# Fitting a nanobody to a bacterial DUF4258 domain

This site poses a mixed chemical problem. A short helix exposes two phenylalanines among polar and charged side chains, next to an N-terminal loop. A binder has to cover the aromatic rings while accommodating the hydrogen-bonding groups around them.

The target is a bacterial DUF4258 domain-containing protein, possibly just one domain of it: MIRYDPHAFFQINRREILTSLVEETIANPDKIETKGNKCSFLKCYPERRKMLRVVTREDDHEYVITAYFDRRKPCG

The starting nanobody (VHH) is: QVQLVEYGGGSVQAGGYLRLSCVASGSIISDYYVGWYRQAPGKERELVASIEDGDTTYYADSVKGRFTISRDNAKNTVYLQMNSLKPEDTAVYYCAAIHKKPGGLVYWGQGTQVTVSS

In silico complex, binder last:
Amino acid sequence: MIRYDPHAFFQINRREILTSLVEETIANPDKIETKGNKCSFLKCYPERRKMLRVVTREDDHEYVITAYFDRRKPCG
Amino acid sequence: QVQLVEYGGGSVQAGGYLRLSCVASGSIISDYYVGWYRQAPGKERELVASIEDGDTTYYADSVKGRFTISRDNAKNTVYLQMNSLKPEDTAVYYCAAIHKKPGGLVYWGQGTQVTVSS
Repeated sequence: MIRYDPHAFFQINRREILTSLVEETIANPDKIETKGNKCSFLKCYPERRKMLRVVTREDDHEYVITAYFDRRKPCG
Repeated sequence: QVQLVEYGGGSVQAGGYLRLSCVASGSIISDYYVGWYRQAPGKERELVASIEDGDTTYYADSVKGRFTISRDNAKNTVYLQMNSLKPEDTAVYYCAAIHKKPGGLVYWGQGTQVTVSS
């Protein structure tokens, strides 16, 4: 079951990122990046023309640290 | 584990007011960050208001100035005061809580219907 860093949960929602998108991105990513103790799941949402980045703990991919639409990674 | 139940929904005319209650059991609500969400038919659930670190509050732009979130620790309850209601506020309202300590699950109430008539 997906769990959230307490500071992240409402911040993600304020960014207009639905929890369903976070879950979908972890379940079916287009790309996975690992750096240090964090793992990023990236998925293209063509209607937004942007890549959603969901950052989790590397040792626990069900623990969400943050999520945001990554302007550095456009997709269409 | 916390259990959340929403009360106070109902039908009102536009310009009216309602106060929703989110009553917690099984845990102390002050150990949680709490938010109110709503879901209108055919739409995604959206954050309306939250009460977080240091009792800092957040409000969605669509409700700012009209809605107020508050907490009563003695009653283990979080409120949403909704003033100047509009038909666009019609939705099922849910409270949600996440424990302040890391690793927490998100807990949801069952929801309460709010209907605002023209």

Numbering runs sequentially along each chain, without an antibody scheme. All structures and binding changes here are computational predictions, not observations.

Initially, the nanobody's Tyr33, Tyr37, Leu47, Ser50 and Glu52 surround target Phe10, and Glu52 forms a salt bridge with target Arg14. CDR3 lies along the target's N-terminal loop. Each mutant is compared with the working design, the best one so far.

## Leucine in place of Gly35, methionine in place of Val106

Computed binding goes down with this pair, and the model cannot place the mutant reliably. Originally, Gly35 in CDR1 grazes target Phe10 and Val106 in CDR3 rests against target Phe9. Either larger side chain might crowd those rings.

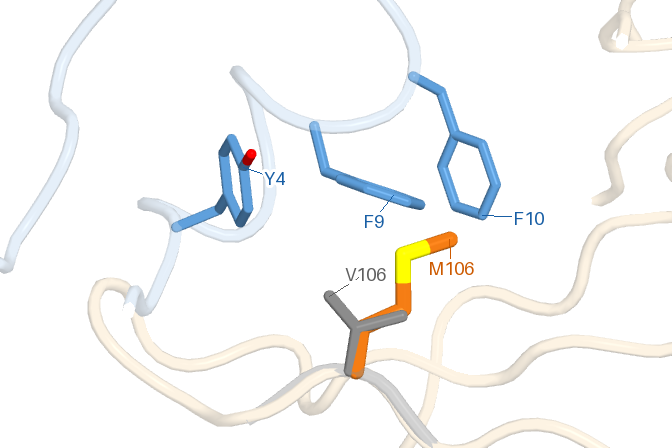
Methionine in place of Val106, overlaid on the earlier pose near target Tyr4, Phe9 and Phe10, with the old side chain gray, the new orange and target residues blue. The close-ups each come from a single predicted structure, whose polar contacts are dashed; the text goes by what most predictions agree on, which may be fewer bonds.

## Threonine in place of Ile98

This CDR3 mutation lowers computed binding and leaves the pose uncertain. Ile98 packs against target Tyr4 and Pro6. Threonine is also branched, but smaller and more polar, so it probably covers these nonpolar surfaces less well.

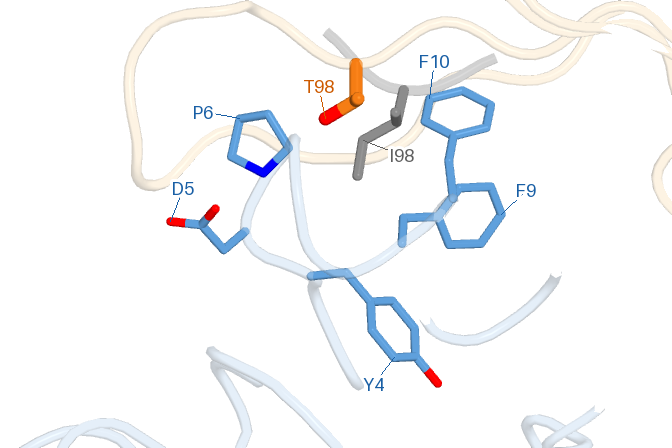
Threonine in place of Ile98, with target Tyr4, Pro6, Phe9 and Phe10.

## Leucine in place of Val34, glutamate in place of Gly104

Again computed binding falls, with no dependable pose. Val34 in CDR1 only brushes target Phe10, as Gly104 in CDR3 does target Arg3 and Tyr4. Glutamate might seem a natural partner for that arginine, but the paired mutations show no benefit.

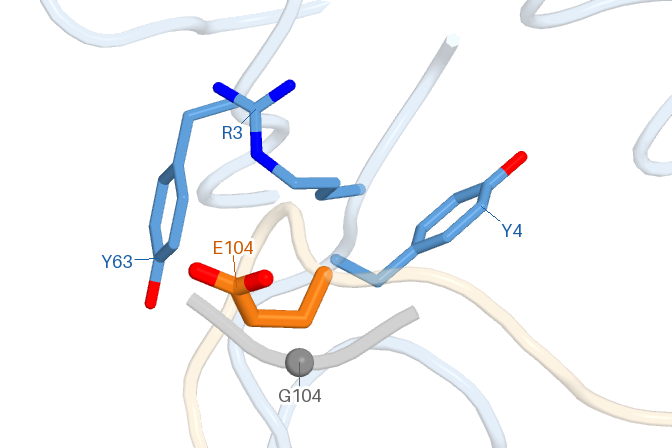
Glutamate in place of Gly104, overlaid on the earlier pose near target Arg3, Tyr4 and Tyr63.

## Asparagine in place of Val106

On its own, this mutation sends computed binding down, and no clear pose emerges. The valine lies against target Phe9, where a polar amide is probably a poor substitute for compact hydrocarbon.

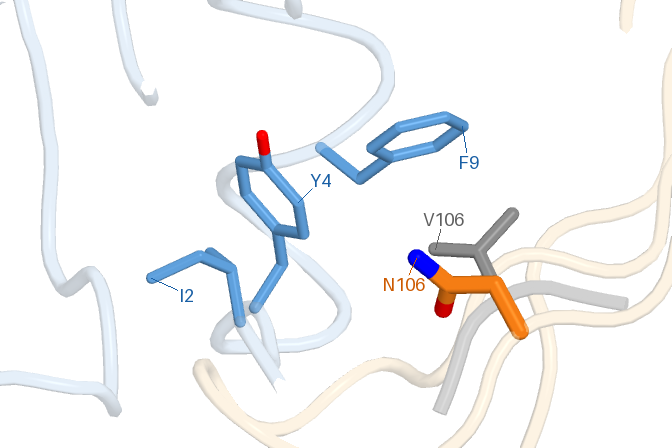
Asparagine in place of Val106, overlaid on the earlier pose near target Ile2, Tyr4 and Phe9.

## Glycine in place of Tyr33, tyrosine in place of Lys101

Computed binding stays about level, so neither mutation is kept. CDR1 loses its ring against target Pro6 and Phe10, and Tyr101 in CDR3 finds no lasting contact. The binder also loses Tyr37's packing on target Phe10 and Asp53's hydrogen bond to target His7.

Gains in CDR3 may compensate: Ile98 reaches target Phe9, and the backbones of Pro102 and Gly104 hydrogen-bond to target Tyr63 and Tyr4, respectively.

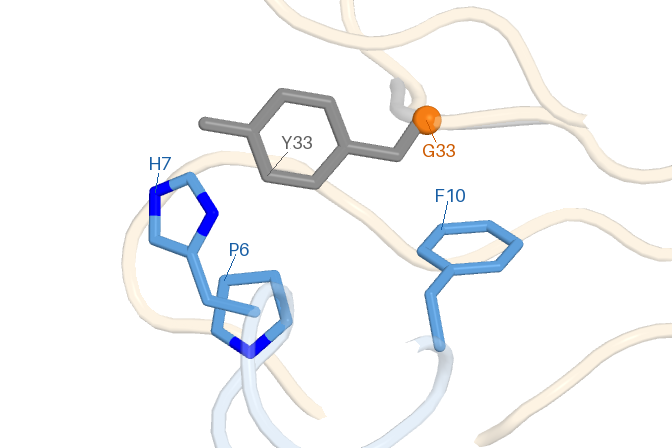
Glycine in place of Tyr33, with target Pro6, His7 and Phe10.

## Arginine in place of Tyr33, leucine in place of Ala96

Here computed binding drops, and the complex is poorly defined. Arginine brings charge to where the tyrosine meets target Pro6 and Phe10, while leucine enlarges a CDR3 residue that just skims Phe10. Either could be responsible.

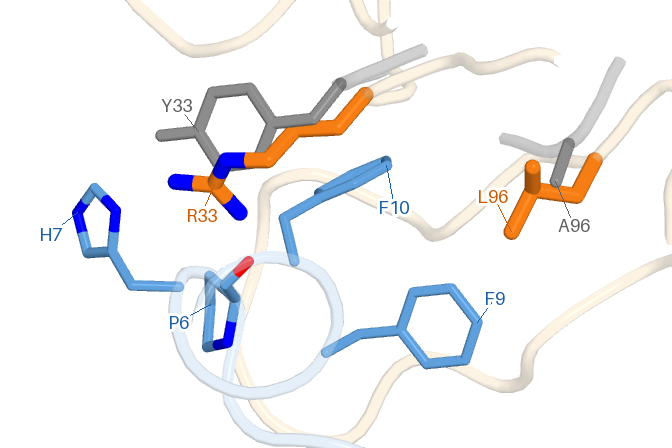
Arginine in place of Tyr33 and leucine in place of Ala96, with target Pro6, His7, Phe9 and Phe10.

## Methionine in place of Ala96, phenylalanine in place of Lys101

These CDR3 mutations leave computed binding essentially unchanged. Met96 packs against target Phe9 and Phe10, but framework Tyr37 loses both, and Ile98 trades target Tyr4 for Phe9. Phe101, like the lysine, hardly reaches target Pro6. Packing seems merely redistributed, and the starting sequence remains the working design.

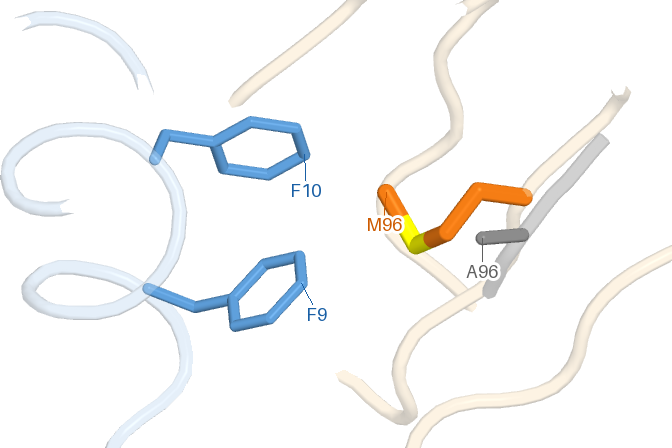
Methionine in place of Ala96, with target Phe9 and Phe10.

## Tyrosine in place of Pro102

Computed binding goes up sharply, making this mutant the working design. Yet tyrosine, like the proline, only grazes target Pro6 and Tyr63. What appears is a backbone-to-backbone hydrogen bond between binder Gly104 and target Tyr4.

Removing proline's constraint may let CDR3 settle against the target's loop. That bond also appears in the Gly33/Tyr101 mutant without a net gain, so it may be only part of the explanation.

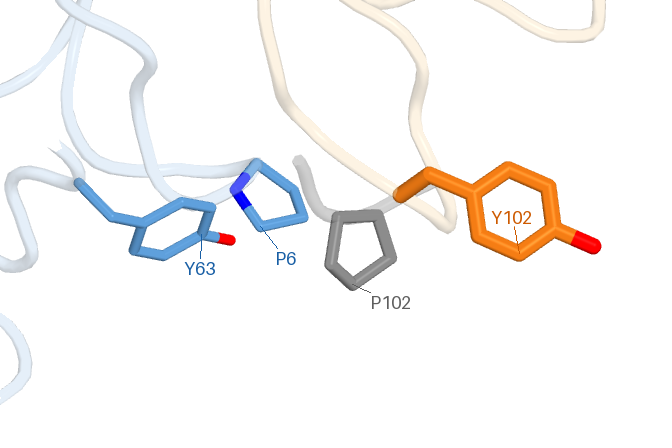
Tyrosine in place of Pro102, with target Pro6 and Tyr63.

## Tryptophan in place of Tyr58, tyrosine in place of Leu105

Together these raise computed binding, and both join Tyr102 in the working design. Their partners stay the same: target Arg14 for position 58 in CDR2, and target Met1 and Arg3 for position 105 in CDR3. Ile98 loses a contact with target Phe10. Broad aromatic faces suit arginine's flat, charged end, which could explain the gain, but neither mutation can be credited separately.

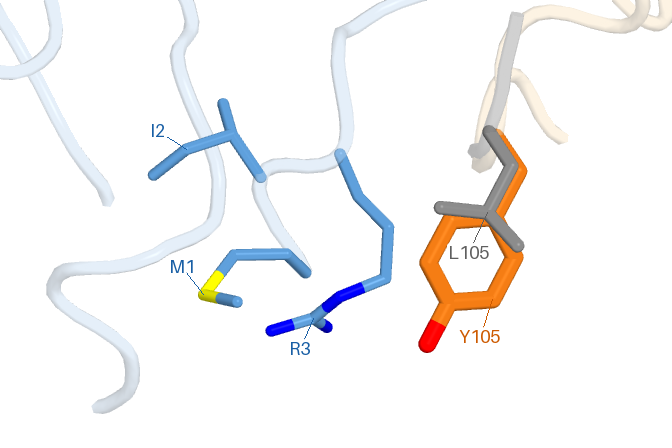
Tyrosine in place of Leu105, with target Met1, Ile2 and Arg3.

## Tyrosine in place of Gly104, tryptophan in place of Val106

This pair sends computed binding far down, without a trustworthy pose. In the working design, Gly104 bonds to target Tyr4's backbone and Val106 packs against target Tyr4 and Phe9. Two large rings may not fit so close an approach.

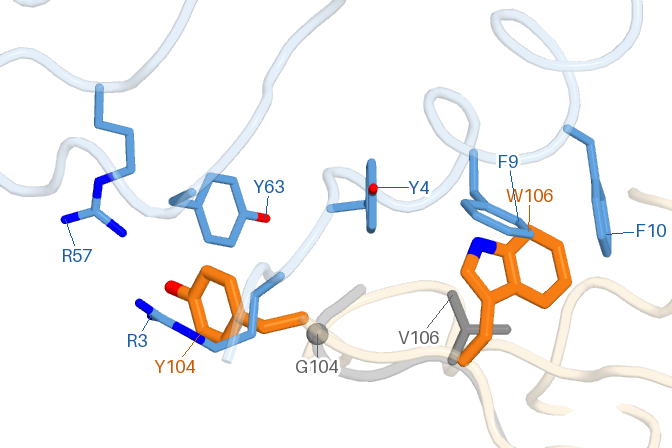
Tyrosine in place of Gly104 and tryptophan in place of Val106, overlaid on the earlier pose near target Arg3, Tyr4, Phe9 and Phe10.

## Methionine in place of Tyr105

Computed binding declines with this single mutation. Methionine still packs against target Met1 but loses Arg3, suggesting that contact with the arginine is part of this position's value.

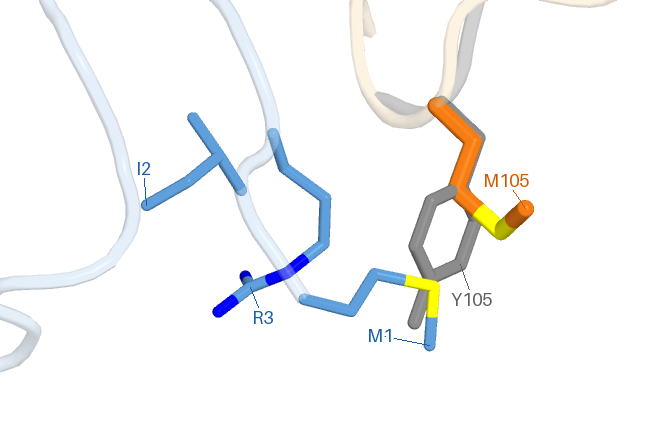
Methionine in place of Tyr105, with target Met1, Ile2 and Arg3.

## Phenylalanine in place of Val34, glutamate in place of Tyr105

There is little change in computed binding, so the working design stands. Phe34 remains marginal to target Phe10. Glu105 keeps both target Met1 and Arg3, perhaps helped by its negative charge. Binder Ser50 and Glu52 also gain hydrogen bonds to target Arg14 and His7, respectively, which could mask a cost.

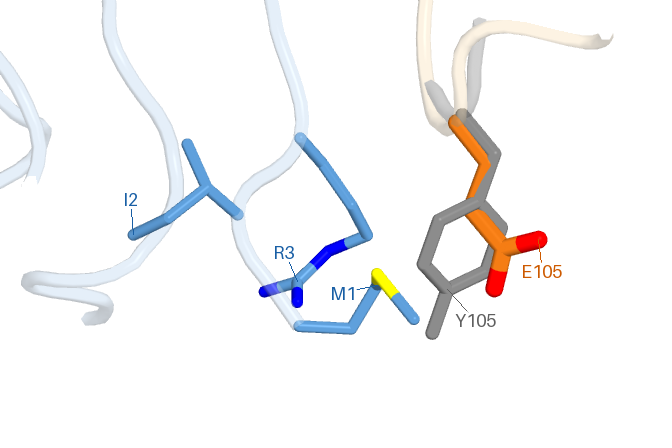
Glutamate in place of Tyr105, with target Met1, Ile2 and Arg3.

## Tyrosine in place of Gly104, glutamate in place of Tyr105

Computed binding falls steeply, and the model finds no convincing placement. Since Glu105 is tolerated alongside Phe34, suspicion falls on Tyr104, whose bulk may disrupt the backbone bond to target Tyr4.

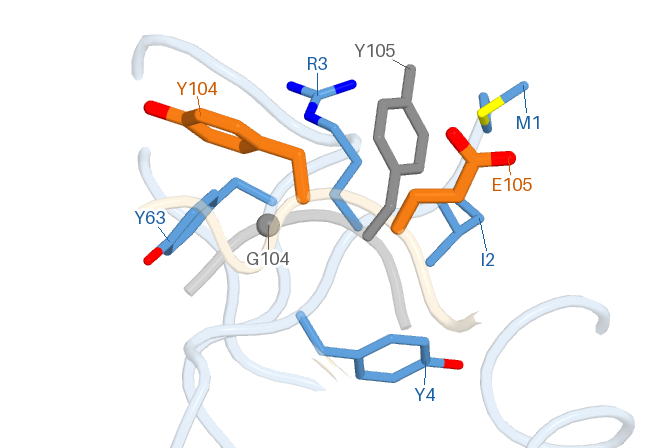
Tyrosine in place of Gly104 and glutamate in place of Tyr105, overlaid on the earlier pose near target Met1, Arg3 and Tyr4.

## Alanine in place of Trp58, valine in place of Gly104

A large drop in computed binding follows, with the pose unresolved. Alanine removes the ring lying against target Arg14, and valine adds a branched side chain where the binder meets target Tyr4's backbone. Both could contribute.

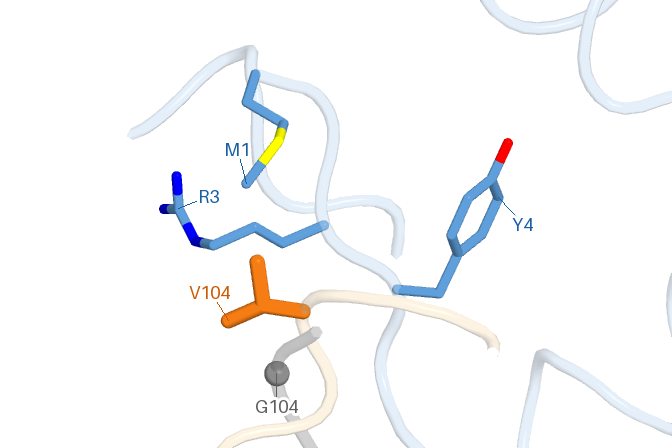
Valine in place of Gly104, with target Met1, Arg3 and Tyr4.

## Alanine in place of Gly103

One added methyl group takes computed binding far down and leaves no reliable pose. Gly103 in CDR3 only lightly touches target Tyr4, Asp5 and Pro6, so lost packing is an unlikely cause. The loop may need a backbone shape, or a clearance, that only glycine allows.

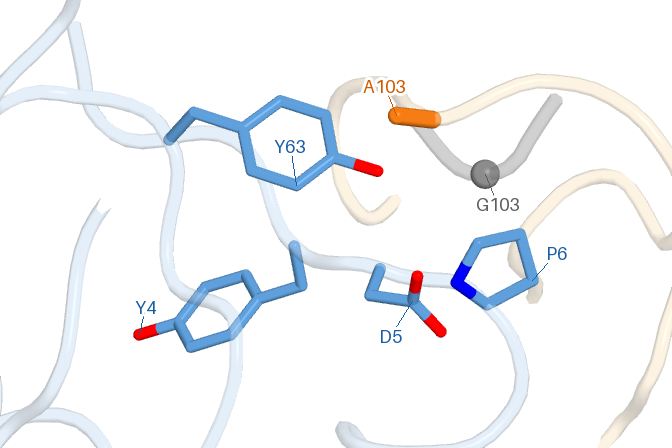
Alanine in place of Gly103, with target Tyr4, Asp5, Pro6 and Tyr63.

## Aspartate in place of Gly103

Computed binding again goes down heavily, although a pose survives. Asp103 leaves the glycine's neighbors and just brushes target Arg3, while framework Trp108 loses target Phe9. Ser50 gains a hydrogen bond to target Arg14 and Ile98 packs against target Pro6, but these apparently cannot offset a shifted loop.

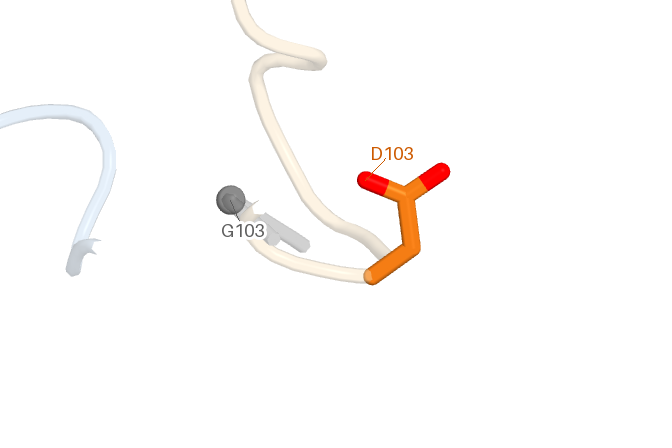
Aspartate in place of Gly103, with the old binder overlaid on the new pose and no target residue close enough to draw.

## Proline in place of Lys100, threonine in place of Gly103

With these CDR3 mutations, computed binding plunges and the placement is uncertain. Lys100 scarcely touches target Pro6. Proline could stiffen the loop unhelpfully, but the single mutants at 103 suggest that losing glycine is enough.

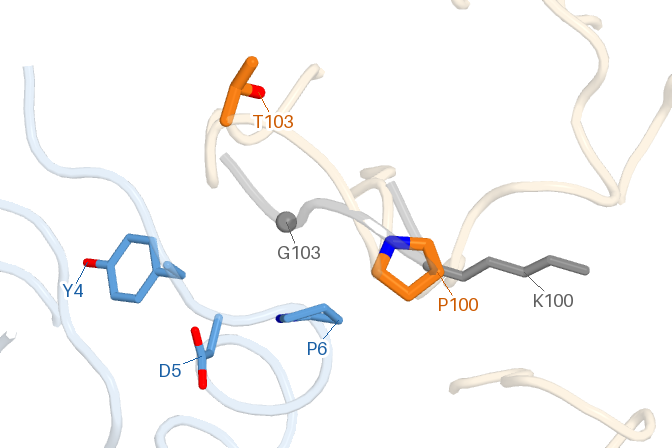
Proline in place of Lys100 and threonine in place of Gly103, overlaid on the earlier pose near target Tyr4, Asp5 and Pro6.

## Alanine in place of Gly35, asparagine in place of Gly103

Computed binding ends up much lower. Ala35 now packs against target Phe10, and Ile98 gains target Pro6 and Phe10. However, Tyr37 loses Phe10, Val106 loses target Tyr4, and Asn103 only skims target Arg3 and Tyr63. Asparagine can often adopt glycine-like backbone angles, but seems an inadequate substitute here.

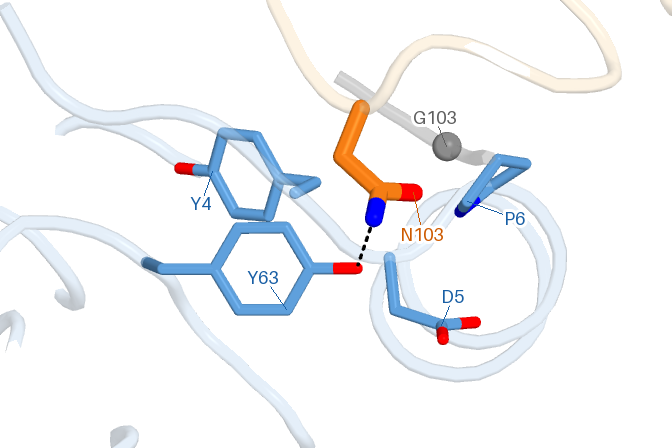
Asparagine in place of Gly103, with target Tyr4, Asp5, Pro6 and Tyr63.

## What this target wants from a binder

The best design carries Trp58, Tyr102 and Tyr105. Its computed binding is far above the start's, and its interface is confidently predicted.

Its sequence is: QVQLVEYGGGSVQAGGYLRLSCVASGSIISDYYVGWYRQAPGKERELVASIEDGDTTWYADSVKGRFTISRDNAKNTVYLQMNSLKPEDTAVYYCAAIHKKYGGYVYWGQGTQVTVSS

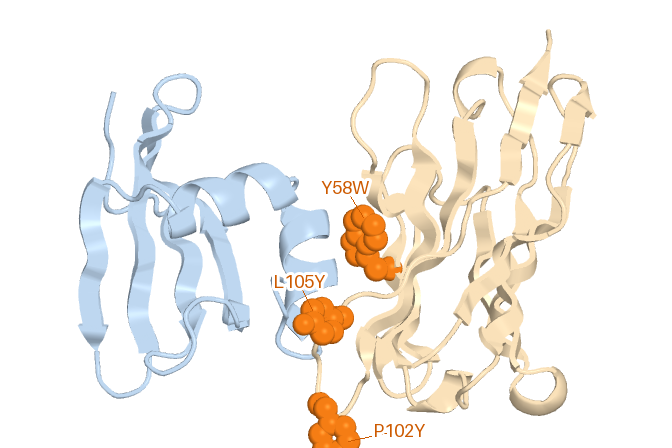
The final complex, with the target pale blue, the nanobody pale orange and side chains that differ from the start as orange spheres.

The predictions favor a largely hydrophobic cover for target Phe9 and Phe10, supplied by binder Tyr33, Tyr37, Leu47, Val106 and Trp108. Polar partners border it: Tyr33 and Asp53 hydrogen-bond to target His7, Tyr37 bonds to target Asn13, and Glu52 pairs with target Arg14.

Aromatics at binder positions 58 and 105 are favored as a pair, facing target Arg14 and Arg3, although glutamate at 105 is tolerated in one combination. In CDR3, the predictions prefer tyrosine to proline at 102, nonpolar branched side chains at 98 and 106, and glycines at 103 and 104, where the backbone meets target Tyr4.

They argue against small polar replacements at 98 or 106, methionine at 105, and above all side chains on those two glycines. That evidence is direct for 103, while 104 is only ever changed alongside another position.